# A nanobody against a DUF4440 protein from Thermosporothrix

A helix-borne tryptophan was the most distinctive residue of this site on a DUF4440 domain-containing protein from Thermosporothrix. The surrounding surface mixed greasy side chains with threonines and charged groups.

Target, possibly one domain of the full protein: MENVATIDEQAIRSLYQQLIDAWNNGDGQAYGAVFTEDASYVDVTGTNTQGRHAISASHQHMFQTFLKGSQLVATITSIRFLRPDVALLHVLGNTLLPGQTELAPDRATMETAIAVKEQGKWLFAALQNTRIMQMPPRQ

Starting nanobody: QVQLVESGGGLVQPRGSLRLSCAASGFDVGYGLMSWYRQAPGKEREMVSTINGGGGSTNYSDSVKGRFTISRDNAKNTVYLHMNSLKPEDTAVYYCNALTYQGNPWGQGTQVTVSS

This is the structural model for those sequences.
Amino acid sequence: MENVATIDEQAIRSLYQQLIDAWNNGDGQAYGAVFTEDASYVDVTGTNTQGRHAISASHQHMFQTFLKGSQLVATITSIRFLRPDVALLHVLGNTLLPGQTELAPDRATMETAIAVKEQGKWLFAALQNTRIMQMPPRQ
Amino acid sequence: QVQLVESGGGLVQPRGSLRLSCAASGFDVGYGLMSWYRQAPGKEREMVSTINGGGGSTNYSDSVKGRFTISRDNAKNTVYLHMNSLKPEDTAVYYCNALTYQGNPWGQGTQVTVSS
Repeated sequence: MENVATIDEQAIRSLYQQLIDAWNNGDGQAYGAVFTEDASYVDVTGTNTQGRHAISASHQHMFQTFLKGSQLVATITSIRFLRPDVALLHVLGNTLLPGQTELAPDRATMETAIAVKEQGKWLFAALQNTRIMQMPPRQ
Repeated sequence: QVQLVESGGGLVQPRGSLRLSCAASGFDVGYGLMSWYRQAPGKEREMVSTINGGGGSTNYSDSVKGRFTISRDNAKNTVYLHMNSLKPEDTAVYYCNALTYQGNPWGQGTQVTVSS
């Protein structure tokens, strides 16, 4: 079998699906649970939230306020194993806000994530979410 | 839904001062990376200054450092660019931009002209 990494790749894809499910359920505790205890989360605003507990709390707040009812739409575009127990991901993401039926280009993101395997379990150690920007055209 | 409206541009003498305003709606400026950009005729749009969400740390391009100050008033949901010691090379359309969870809006721009 030439794809031994398929089991780990499947686990990482499942981990990202748990992140999506937590977002779509508005569940900050479940969202934080996909991260390592000391994980670093950098959002589209450039704010770095340190640690699983803080990541959980900040997302619970957002799911109860300006992200309430939003749906995360994401596609993993690549998984690269840097080590057998360390993976680098790129994820193309967007959101549907309540009442919207189409994805807006100005909410599109390219996300970089580092997954690590700790005691047989994959978790995200770092995630940075980058907004894909369009500069207005010249006059 | 998310919008930015700039104001405060105009014609000014060298070494003069202006304050630009960027009024936001549809999101809280405290939950956004707020930026000023400028674009002179025939030039690429360039970053001037940023103010981060959360702690509000600021950054400036080298060409404006020490002369321009970005600030934020959360109660008015507005970001300002205080421009001092203006030079003819500061002549440009100035644009406000936000990176937020709700979107990545640009304002319409406000013209700043520093007489030569």

The structures and every shift in binding described here came from calculation, with no experiment behind them. Residues are numbered sequentially along each chain, without an antibody numbering scheme.

At the start, the binder's CDR3 placed Y101 near the target's W23 and L99 against its R131 and M133. CDR1 met the target's T45, H61 and F66, while the framework reached its M135, P136 and R138. Each design made one swap in the incumbent, the best nanobody up to that point.

## 1. Design L99I

With L99I in CDR3, computed binding went up sharply. Leucine had rested against the target's R131 and M133, and isoleucine kept these while adding V44. Elsewhere, the binder's Y31 gained contact with target M62, and the backbones of its G53 and G54 formed hydrogen bonds to the target's T45–T47 stretch. Branching closer to the backbone may have improved the fit enough to settle neighboring loops. This design became the incumbent.

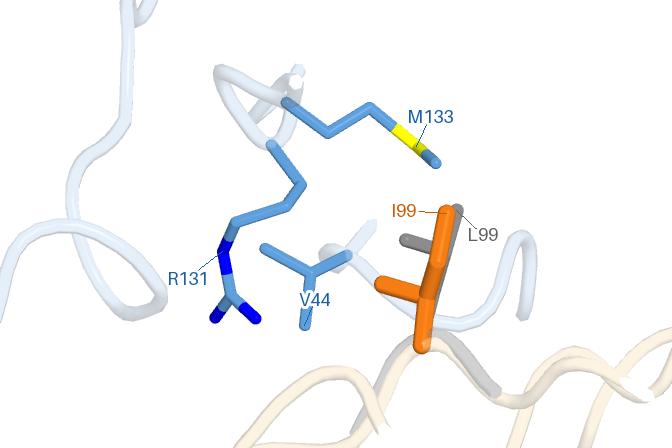
L99I, with the old side chain in gray, the new one in orange and target residues V44, R131 and M133 in blue. In every panel, a dashed line is a polar contact in that particular model; the discussion ignores those that don't recur across predictions.

## 2. Design N104Y

N104Y scored far below the incumbent. In CDR3, asparagine had hydrogen-bonded to the target's R131 and to the backbone of its D106. With tyrosine, the nanobody could not be placed reliably, perhaps because the ring was too large for this polar spot.

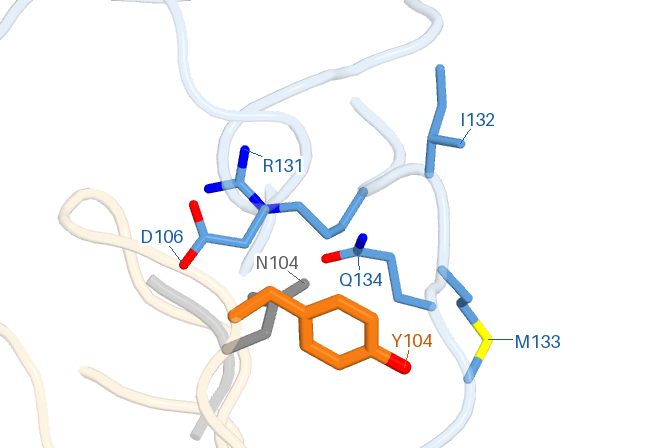
N104Y beside target residues D106, R131 and M133.

## 3. Design G32A

The CDR1 swap G32A left computed binding about level. Glycine and alanine alike only grazed the target's T45, so the added methyl group seemed to be tolerated without finding a use. Glycine stayed.

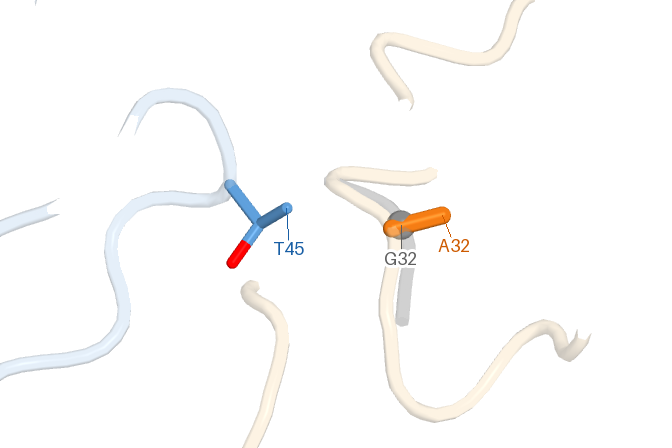
G32A near the target's T45.

## 4. Design Y101P

The calculation strongly disfavored Y101P. This CDR3 tyrosine had nestled among the target's W23, D43, V44, T45, M62, F66 and L67, and hydrogen-bonded to D43. Proline lacks both the aromatic ring and the hydroxyl, and it constrains the backbone. No dependable binding arrangement emerged.

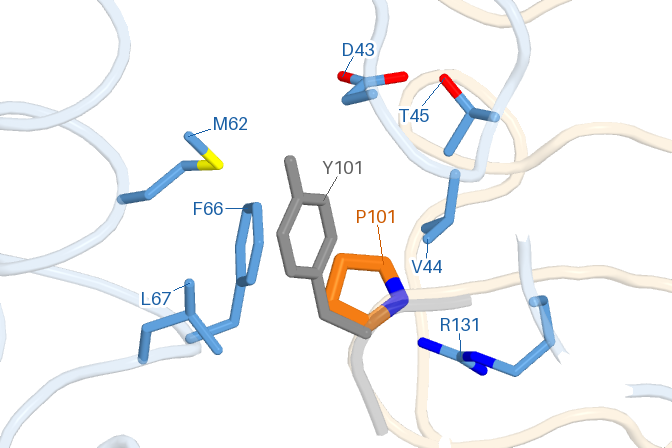
Y101P with target residues D43, V44, M62, F66 and L67.

## 5. Design Y101A

Y101A also scored far below the incumbent, and the nanobody's position was again uncertain. Alanine spares the backbone the constraints of proline, so the likelier problem in both designs was the space that tyrosine left empty among the target's hydrophobic residues.

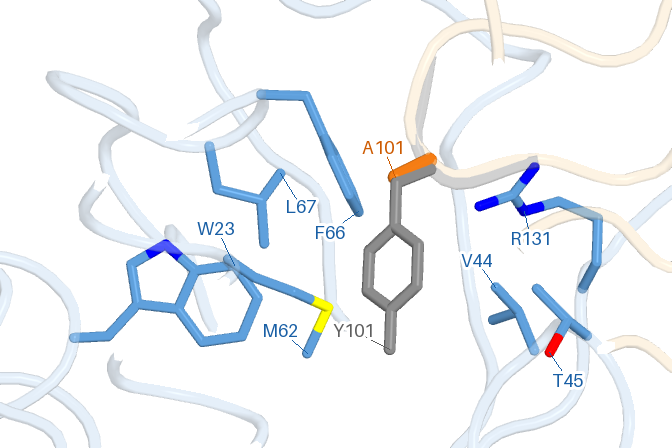
Y101A laid onto the earlier design's pose, with target residues W23, M62, F66 and L67.

## 6. Design G32E

Computed binding dropped steeply with G32E. Glycine had made only slight contact with the target's T45, and glutamate gave no trustworthy complex to inspect. Since alanine had been tolerated, the added length or negative charge was probably responsible.

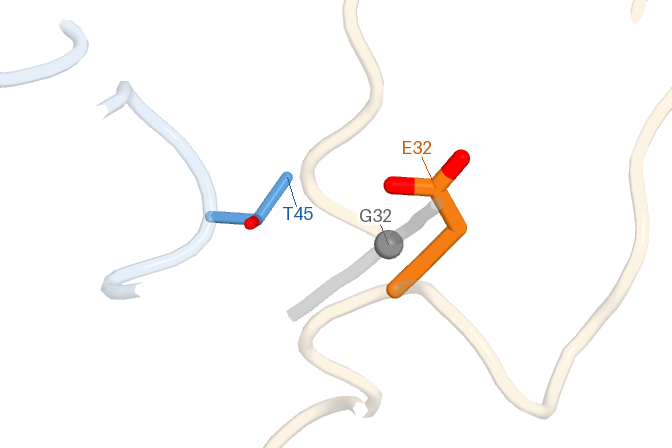
G32E near the target's T45.

## 7. Design N52Y

In CDR2, N52Y was heavily disfavored by the calculation. Asparagine had lain against the target's G46, whereas tyrosine merely brushed T45. The binder's G53 lost its hydrogen bonds to target T45 and T47, and its Y31 lost contact with target M62. The bulky ring may have pushed the loop away from a surface that required close approach.

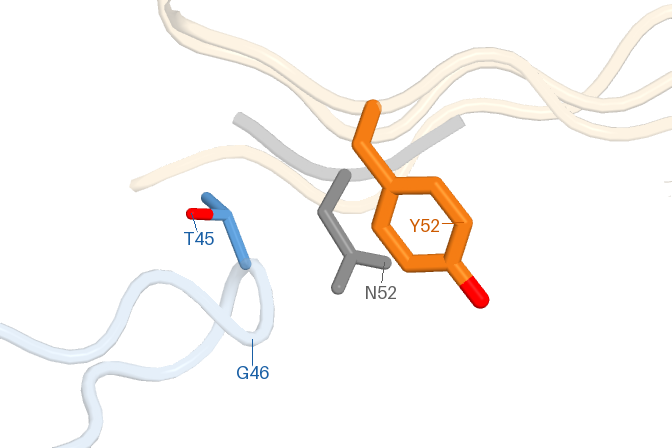
N52Y beside target residues T45 and G46.

## 8. Design G53S

G53S lowered computed binding. This CDR2 glycine had bonded through its backbone to the target's T45 backbone and to T47, and serine still hydrogen-bonded to those residues. However, the binder's G54 lost its bond to target T47, and its N104 lost its bond to target R131. A salt bridge from binder E44 to target R138 and a backbone bond from binder N104 to target D106 appeared, but evidently did not compensate.

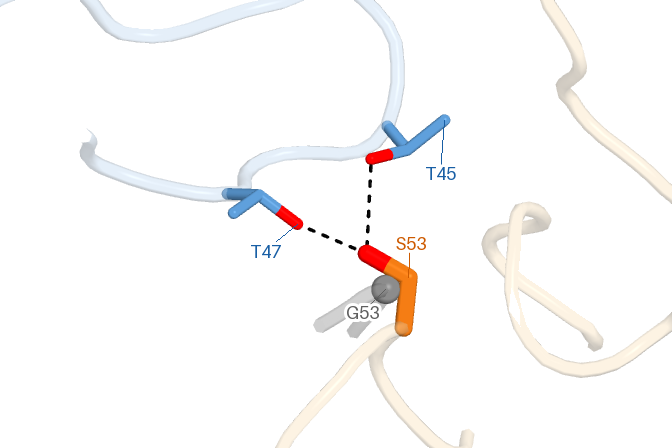
G53S beside target residues T45 and T47.

## 9. Design N104L

N104L scored below the incumbent. Leucine leaned on the target's D106, R131 and M133 but gave up asparagine's hydrogen bonds to D106 and R131. Nonpolar contact was apparently a poor substitute beside these charged residues.

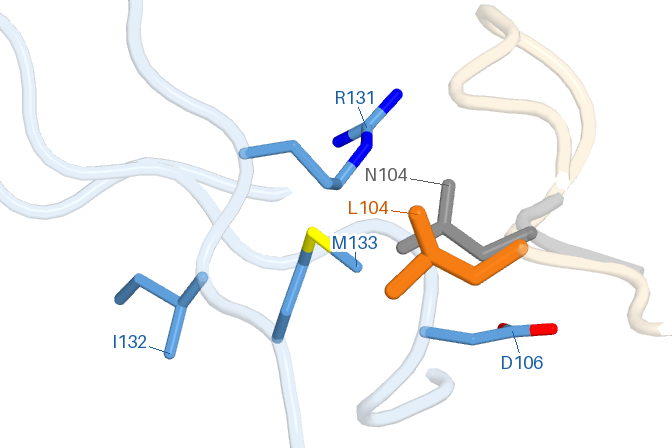
N104L with target residues D106, R131 and M133.

## 10. Design N104T

The calculation favored N104T. Like asparagine, threonine hydrogen-bonded to the target's R131 and the backbone of D106. It also bonded to D106 through its own backbone and fitted against that residue and M133. A compact side chain bearing both a hydroxyl and a methyl seemed to suit this mixed surface. The swap joined L99I in the incumbent.

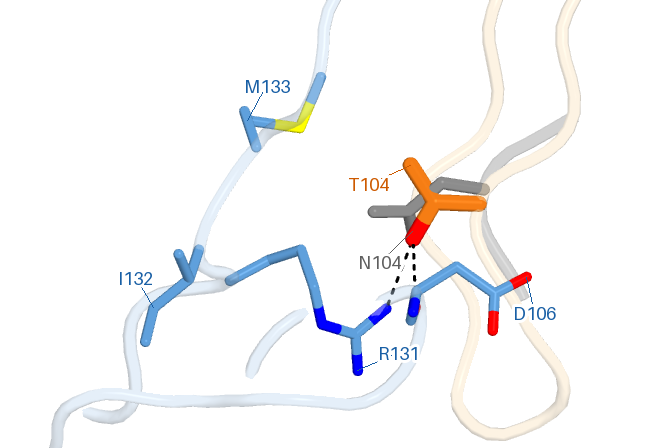
N104T with target residues D106, R131 and M133.

## 11. Design G32D

With G32D, computed binding went down. Aspartate skimmed the target's T45 as glycine had, while the neighboring binder residue Y31 lost its hydrogen bond to target H61. Both acids had now fared poorly here, suggesting that CDR1 accommodated little extra size or negative charge at this position.

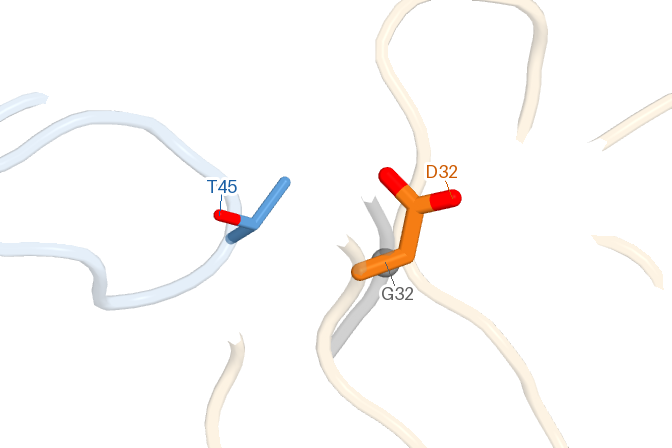
G32D near the target's T45.

## 12. Design Y31L

The CDR1 swap Y31L was disfavored. Tyrosine had hydrogen-bonded to the target's H61 and rested on F66, while leucine made only glancing contact with T45 and F66. The backbone bonds from the binder's G53 and G54 to target T45 and T47 also disappeared, so the tyrosine may have helped hold CDR2 in position.

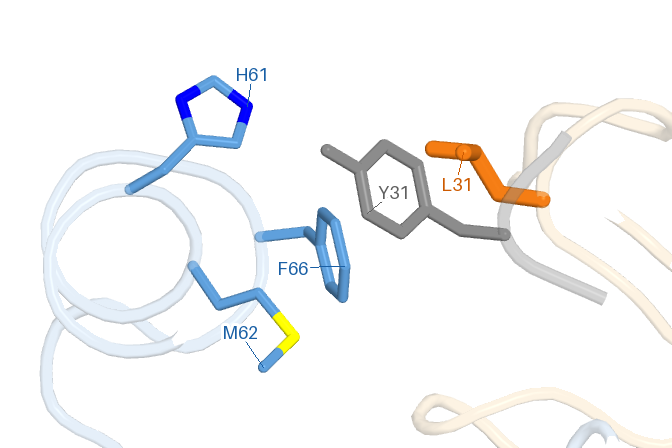
Y31L with target residues H61, M62 and F66.

## 13. Design G53E

G53E came in below the incumbent. Glycine's backbone bonds to the target's T45 and T47 gave way to a faint contact with T47. The binder's G54 also lost its bond to T47, and its Y101 lost contact with T45. Taken with the serine result, this suggested that the loop sat best without a side chain here.

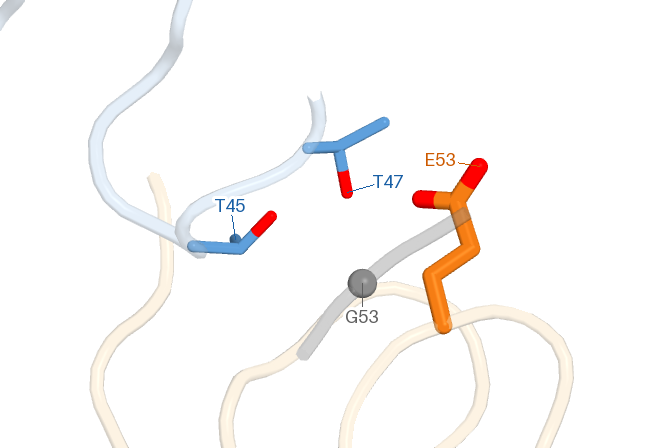
G53E beside target residues T45 and T47.

## 14. Design I99F

Computed binding fell with I99F. Phenylalanine retained the target's R131 and M133 but missed V44, as the original leucine had. Shape appeared to matter more than hydrophobic bulk, since only isoleucine reached that valine.

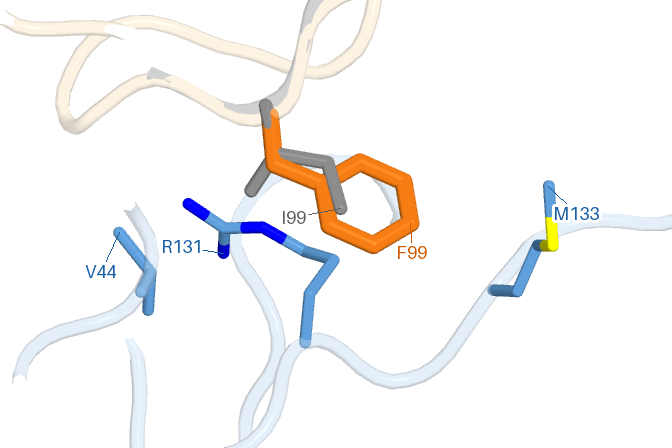
I99F with target residues V44, R131 and M133.

## 15. Design Y101D

Y101D scored far below the incumbent. Of tyrosine's partners on the target, aspartate kept only F66 and L67, and the hydrogen bond to D43 was gone. The binder's G54 also lost its bond to target T47. A short acid was probably ill suited to a largely hydrophobic hollow that already held an aspartate.

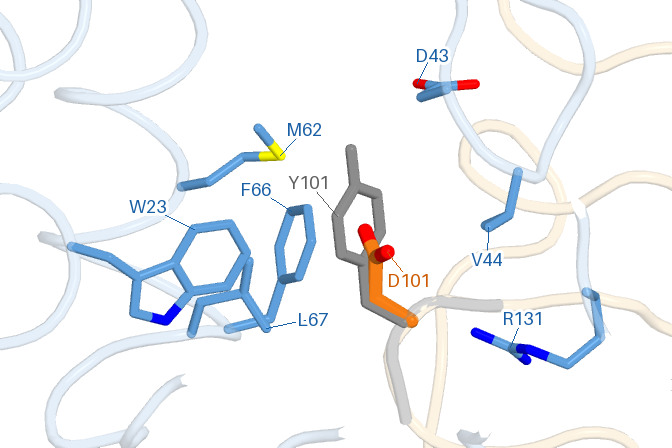
Y101D with target residues W23, D43, M62, F66 and L67.

## 16. Design Y101S

Y101S brought a large fall in computed binding and left the docking unresolved. Serine offers a hydroxyl, but presumably could neither carry it as far as the target's D43 nor replace the ring's contacts with W23, M62 and their neighbors.

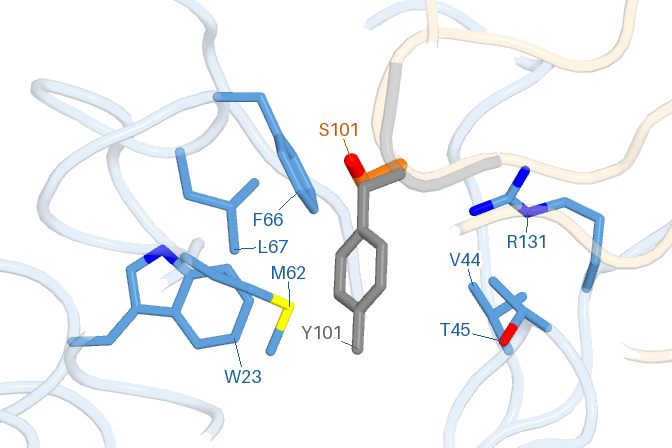
Y101S laid onto the earlier design's pose, with target residues W23, M62, F66 and L67.

## 17. Design G103N

The calculation disfavored G103N in CDR3. Glycine had lightly touched the target's D106, R107 and R131. Asparagine made a backbone hydrogen bond to R131, and the binder's Q102 gained a bond to the target's F66 backbone, but binder T104 lost its backbone bond to target D106. These contacts did not clearly explain the decline, though the loop may have needed glycine's flexibility.

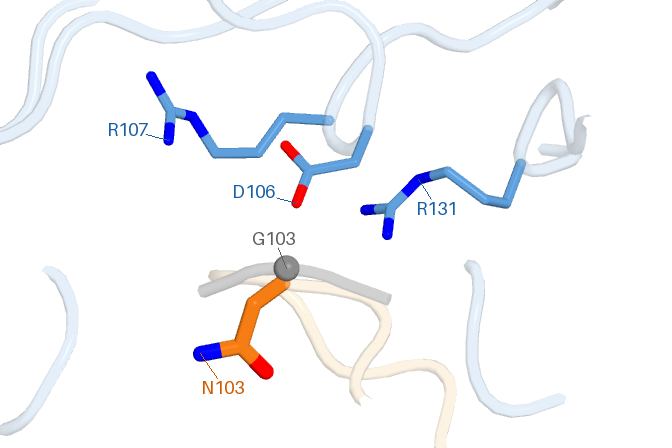
G103N beside target residues D106, R107 and R131.

## 18. Design Q102L

Q102L scored above the incumbent. The CDR3 glutamine had lain against the target's F66, and leucine kept that contact while also reaching L97. A nonpolar side chain probably matched these greasy neighbors better than an amide did. The swap was kept.

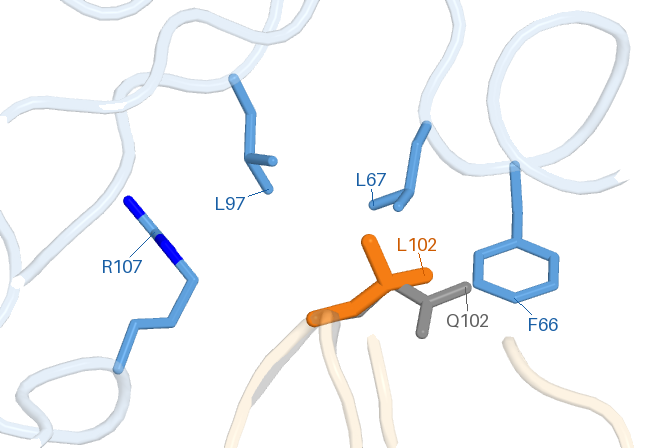
Q102L with target residues F66, L67, L97 and R107.

## What the target favored

The best design combined L99I, N104T and Q102L, all in CDR3. It scored far above the starting nanobody, and its interface was predicted with confidence.

Final nanobody: QVQLVESGGGLVQPRGSLRLSCAASGFDVGYGLMSWYRQAPGKEREMVSTINGGGGSTNYSDSVKGRFTISRDNAKNTVYLHMNSLKPEDTAVYYCNAITYLGTPWGQGTQVTVSS

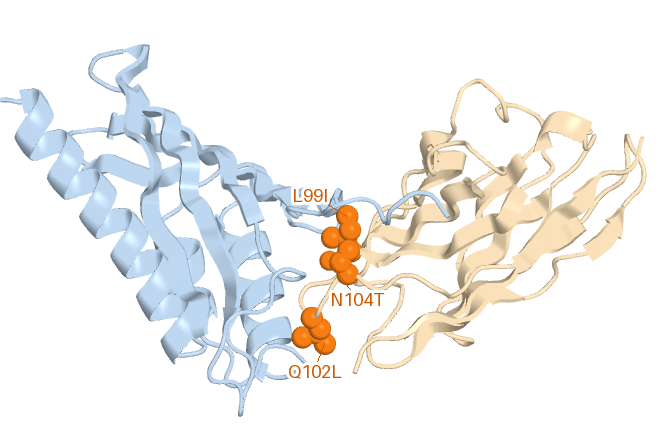
The whole final complex, with the target in pale blue, the binder in pale orange and the side chains that differ from the start as orange spheres.

The predictions favored an interface centered on the binder's Y101, with its ring among the target's W23, M62, F66 and L67 and a hydrogen bond to D43. Around it, they preferred isoleucine at binder position 99 to reach target V44, leucine at 102 to bridge target F66 and L97, and a small polar threonine at 104 to bond with target D106 and R131.

In the other loops, they favored keeping the binder's Y31 against target H61 and F66, and N52 and G53 close to the target's T45–T47 strand. The framework's Y37, R45 and W106 covered the target's M135 and P136, but were never varied.

The swaps to avoid, by these predictions, were small residues at binder position 101, aromatic rings at 52, 99 or 104, leucine at 31 or 104, acids at 32, and the side chains tried in place of G53 and G103.